The target is A2512_02655, a bacterial protein of the UPF0225 family, or possibly one domain of it. Its modelled binding site combined strands bearing aromatic and aliphatic side chains, an acidic stretch around a short helix, and a histidine-bearing loop.

Target sequence: MSKKEKVGLCPCGTGLKFAECCGPFLEGSQLAPTAEALMRSRYTAFAVQNVPYLLRSWHRRTRPADLDLDDQAGFVWHGIEVLETEGGGQGEQNGVVEFAANFSGHGQEHRLHERAQFVCEEGQWLYVDGKVNPGRVPVTSEKIGRNEPCPCGSGKKYKKCCQPG

The starting binder was a nanobody: QVQLVESGGGLVQAGGSLRLSCGASGTSSRFLLAGWYRQASGKQRELVASILFDDVLNYADSVKGRFTISRDNAKNTVYLQMNSLKPEDTAVYYCKATRSLFSSSDAYWGQGTQVTVSS

Folding the sequences together gives this model.
């Protein structure tokens, strides 16, 4: 299924309604309680192009001065799958969320594997940085050339690269 | 430090062609999303074309059928082939490339190259 077409479901793919999932975080009535919750809320913010939320949930050290999402405007976002977490729980101060992002553009479906780092400062989880994780194989071969160099820059073919992590 | 350098701009008559190149230096990492933007004098910058790591392409309606974006992963270079150029294509063309869809700290811009199309 390229995109869930049901009205009101959260773009992050939990199957919950937006108001019961990421909505309170994007609206600012609640802070994300874990690194995973923050990652899901940021994915949702990318899907709905909520630039203010993305900027205020970004750690100051890595926050861009300006965020241009025009080159992503044509994407249809199908949710994320959280693959692994390291820390990031309530009361903790550091977290890593490894996830696969599903989206489509121009009739092709894509699955990207990323590893994101988070810190909690003054009770607020903040996104620090993320990288494509070459240690996960297979992510998907449908829209990604199997013999092309991996986008992580390792020099290995995509099909063999995102796993050695 | 990562740098994007555009080349291939210049002056061309209407109906002519140009090929822009955007080469990356300071990184061995591949870009996940790359594209070309343009800004005409006194106008806002607009997306012209973009390419995902798996060659999924996107074009502005104004350039469909005339412009082609492509890339060479081995050279870490992105191209824009511009055919059937019109005076309204006159602009500074900028390359943008990112290594992550979710982190603009890995997004980079070139300094731009001028394309001028005369009638």

Residues are numbered sequentially along each chain, not by an antibody scheme, and belong to the binder unless marked as the target's. Every structure here was predicted, and every effect comes from comparing computed interfaces rather than from measurement. Each round altered the template, meaning the best design so far.

## Round 1: S29T/L52E/F102V

Three substitutions arrived together. S29 in CDR1 had no steady partner, L52 in CDR2 rested on target F75 and H110, and F102 in CDR3 nestled among target Y43, F46, W77, F99, A101 and E114. The modelled interface deteriorated sharply.

The variant could not be placed reliably. Valine may have underfilled the aromatic pocket, or glutamate may have disrupted a greasy contact, but their effects cannot be separated.

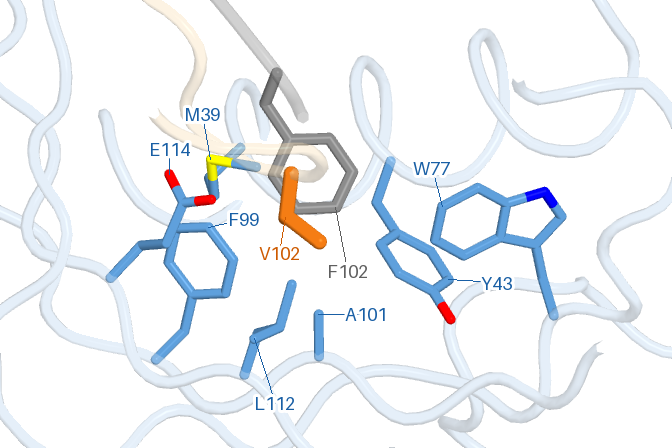
F102V laid onto the earlier pose near target Y43, W77 and F99, with the old side chain gray, the new one orange and target residues blue. Throughout, dashed lines are the polar contacts of just the one model drawn; only those that persist from model to model count as bonds in the text.

## Round 2: K96N

K96, at the base of CDR3, formed a salt bridge with target D71 and a hydrogen bond to the backbone of target D68. Asparagine was predicted to be very harmful.

No dependable pose emerged. Shorter and uncharged, asparagine probably could not stand in for lysine against this acidic stretch.

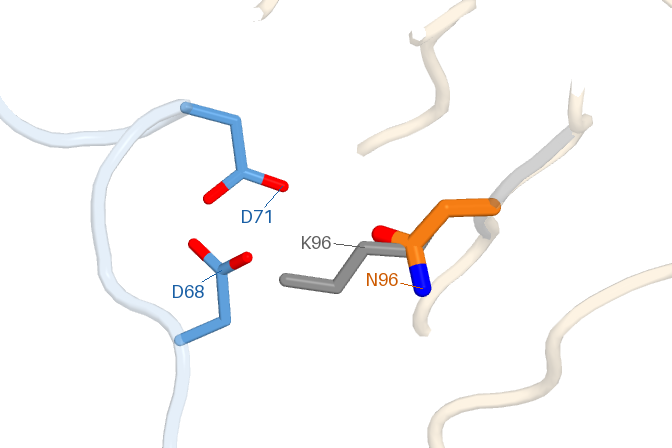
K96N laid onto the earlier pose beside target D68 and D71.

## Round 3: L33A

L33 in CDR1 also leaned against target D71. Trimming it to alanine made the modelled interface deteriorate severely.

The binder's placement became uncertain, suggesting that a methyl group supplied too little bulk to seat it.

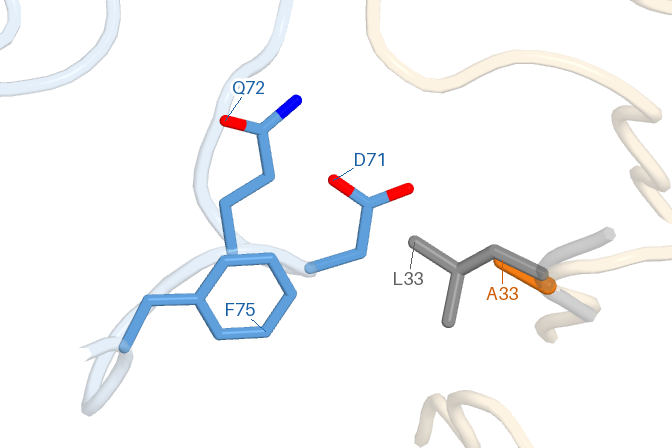
L33A near target D71, Q72 and F75.

## Round 4: R99F

R99 in CDR3 only grazed target V132. Replacing it with phenylalanine was predicted to be harmful.

The ring touched that valine just as lightly, but the pose shifted. Although some packing appeared elsewhere, K96 lost its hydrogen bond to target D68 and framework L47 left target D71, so the damage was probably indirect.

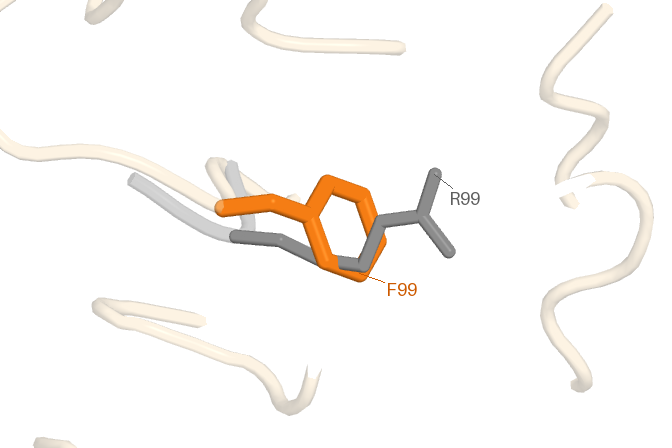
R99F, with no target residue close enough to draw.

## Round 5: S28N

S28 in CDR1 made no consistent contact with the target. Asparagine there was predicted to be harmless, though no better, and the template kept serine.

The pose moved, but N28 found no steady partner either, which may explain the indifference.

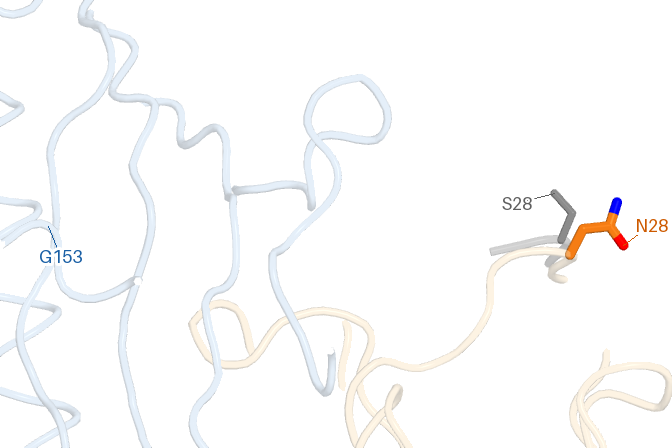
S28N with target G153.

## Round 6: V56S

V56 in CDR2 lay against target H106, Q108 and H110. With serine, the modelled interface improved, and this variant became the template.

S56 stayed against target Q108 and made a backbone hydrogen bond to target H106. Meanwhile, S50 gained a hydrogen bond to that histidine, and F53 reached target P138. A smaller, polar side chain plausibly let CDR2 settle against this polar patch.

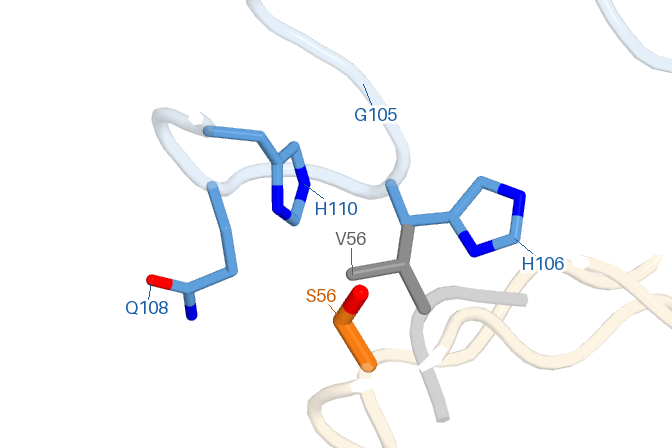
V56S among target G105, H106, Q108 and H110.

## Round 7: L33F

L33, still resting on target D71, was enlarged to phenylalanine. The substitution was predicted to be harmful.

F33 kept that contact, but the binder shifted, losing hydrogen bonds from framework Y37 to the target D71 backbone and from S50 to target H106. With alanine also disfavored, this position seemed to need a particular size.

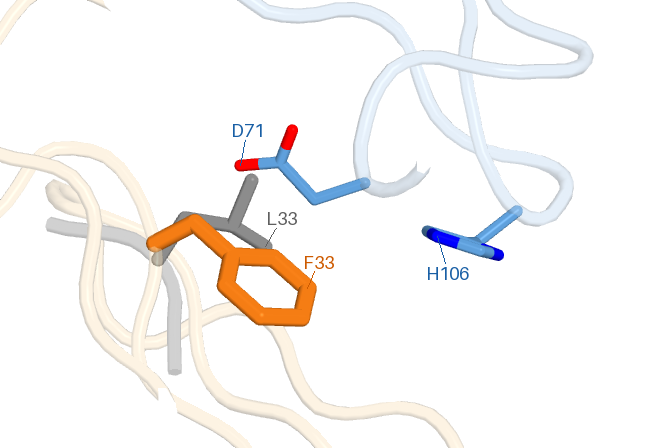
L33F beside target D71 and H106.

## Round 8: L52T

Threonine replaced L52, which spanned target F75, H106 and H110. The modelled interface deteriorated.

Of those partners, T52 retained only target F75, and the altered pose lacked the Y37 and S50 hydrogen bonds. Leucine's longer nonpolar reach probably helped hold CDR2 in place.

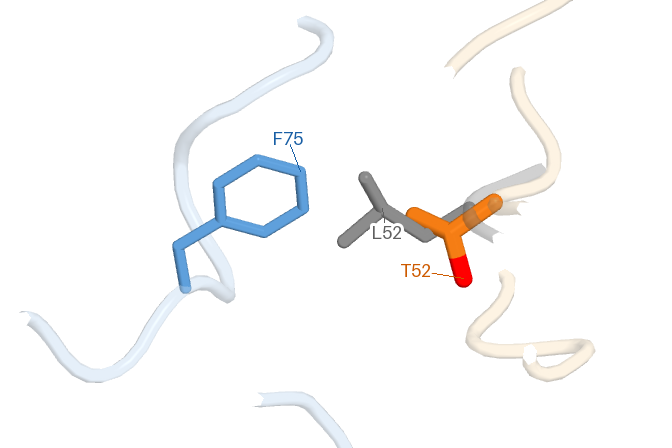
L52T near target F75, with the old binder laid onto the new pose.

## Round 9: L33V

This time the leucine against target D71 became valine. The change was predicted to be harmful.

V33 still met the aspartate, but the pose moved: F53 left target P138, while K96 gained a salt bridge to target D68. Both smaller and larger replacements had now fallen short, suggesting that leucine's shape mattered beyond its hydrophobicity.

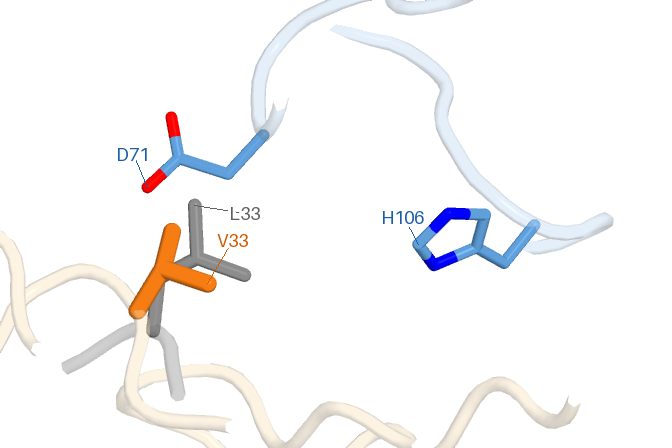
L33V beside target D71 and H106.

## Round 10: S50G

S50 in CDR2 was hydrogen-bonded to target H106. When glycine took its place, the modelled interface deteriorated.

G50 scarcely reached the histidine. Loss of the hydroxyl and its bond is the simplest explanation, though added backbone flexibility could have contributed.

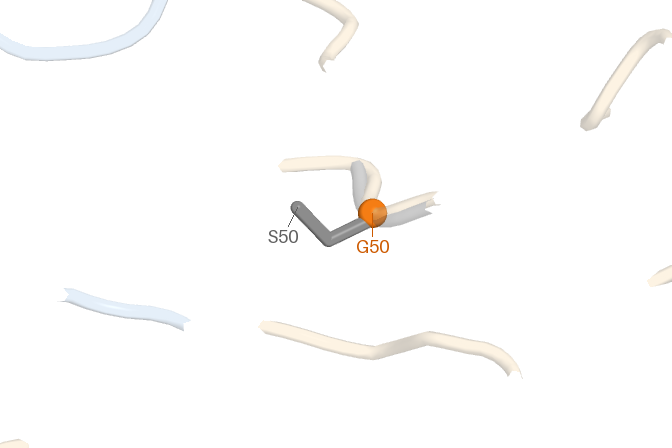
S50G, with the old binder laid onto the new pose and no target residue near enough to draw.

## Round 11: F53W

In the template, F53 of CDR2 contacted target H110, V137 and P138. Tryptophan was predicted to be helpful and was carried forward.

W53 lay against target F103, H110 and L112, while L32 gained contact with target V132. The broader ring likely covered the hydrophobic face of the strands more fully.

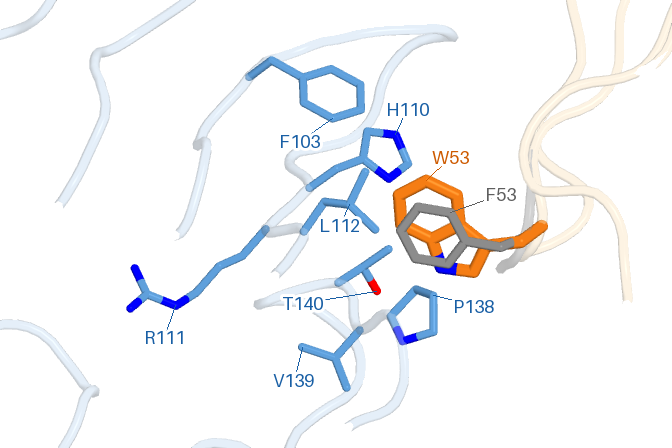
F53W with nearby target residues including F103, H110, L112 and P138.

## Round 12: S103D

S103 in CDR3 touched target Y127 and hydrogen-bonded to target D129. Aspartate left the modelled interface essentially unchanged and was not kept.

D103 hydrogen-bonded to target Y127 and the target G130 backbone. Bonds to target D129 from positions 103 and 105 disappeared, as did a like-charge approach by D106. Gains and losses may have cancelled.

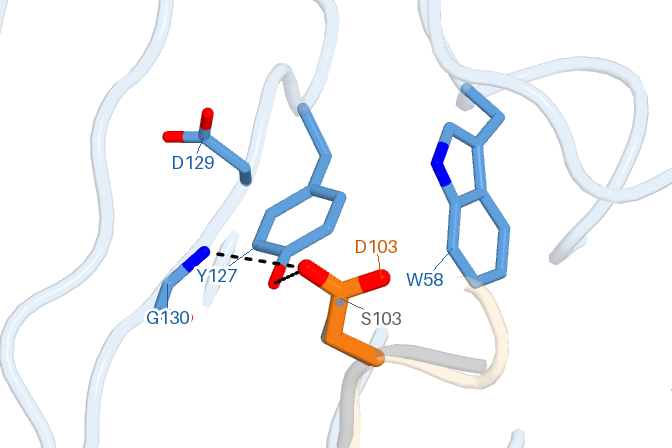
S103D among target W58, Y127, D129 and G130.

## Round 13: L32I/L57T/S104G

L32 in CDR1 sat on target L112 and V132, L57 in CDR2 brushed target H106, and S104 in CDR3 rested on target P64. Together, the substitutions were predicted to be helpful, and all three entered the template.

I32 and T57 kept their predecessors' contacts, while G104 only skimmed target W58 and P64. These contacts do not explain the gain, and no single substitution can take the credit.

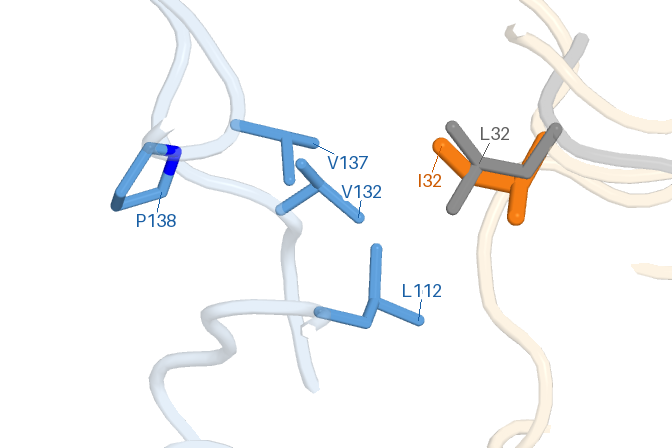
L32I near target L112, V132, V137 and P138.

## Round 14: S100G

S100 in CDR3 made a hydrogen bond to target E114. With glycine, the modelled interface held steady, and the template stayed as it was.

G100 had only glancing contact with target E114 and V132, while D54 picked up target S141. The serine's bond was apparently dispensable or compensated for.

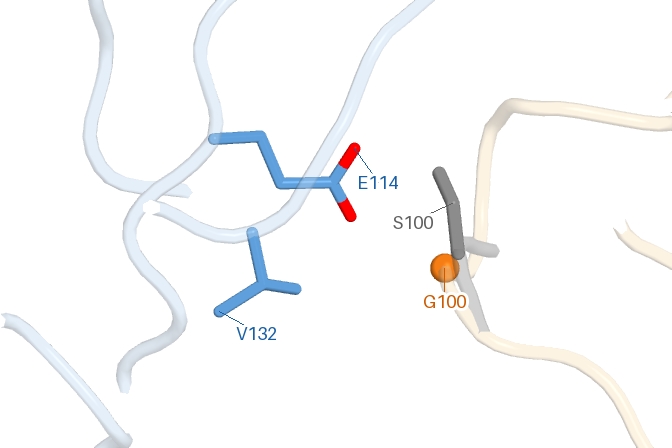
S100G near target E114 and V132, with the old binder laid onto the new pose.

## Round 15: S100R

The same serine, bonded to target E114, was changed to arginine. This was predicted to be harmful.

R100 instead formed a salt bridge with target D129 and a hydrogen bond to the target G130 backbone. Since glycine was tolerated, accommodating the long, charged side chain probably cost more than these contacts returned.

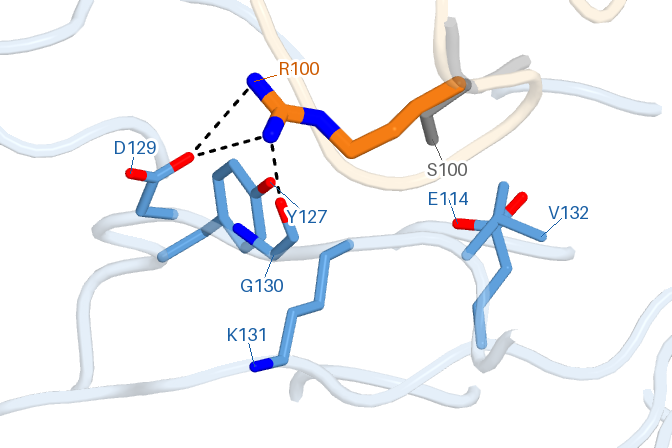
S100R with surrounding target residues including E114, D129 and G130.

## What the predictions favor

The best design carried L32I/F53W/V56S/L57T/S104G. Its interface was confidently predicted and greatly improved over the starting model.

Final sequence: QVQLVESGGGLVQAGGSLRLSCGASGTSSRFILAGWYRQASGKQRELVASILWDDSTNYADSVKGRFTISRDNAKNTVYLQMNSLKPEDTAVYYCKATRSLFSGSDAYWGQGTQVTVSS

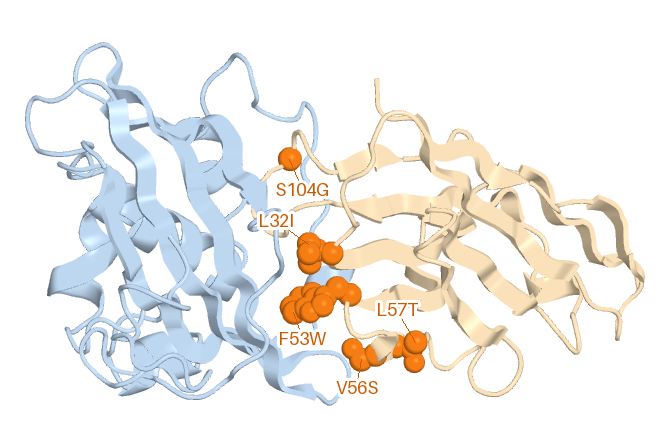
The final complex, with the target pale blue, the binder pale orange and side chains that differ from the start as orange spheres.

The predictions favor lysine at 96 and leucine at 33 against the acidic stretch around target D68 and D71. Near target H106, they favor small polar serines at 50 and 56, with leucine at 52 reaching across to target F75. The hydrophobic strand surface suits a broad tryptophan at 53, alongside L101, while F102 fills the aromatic pocket. Those last two rest mainly on contact evidence, since neither was changed alone.

The models argue against resizing L33, shortening L52, removing the S50 hydroxyl or trading K96 for a short neutral residue. They also disfavor phenylalanine at 99, despite its minimal contact, and arginine at 100, where a small side chain fared better than a new salt bridge.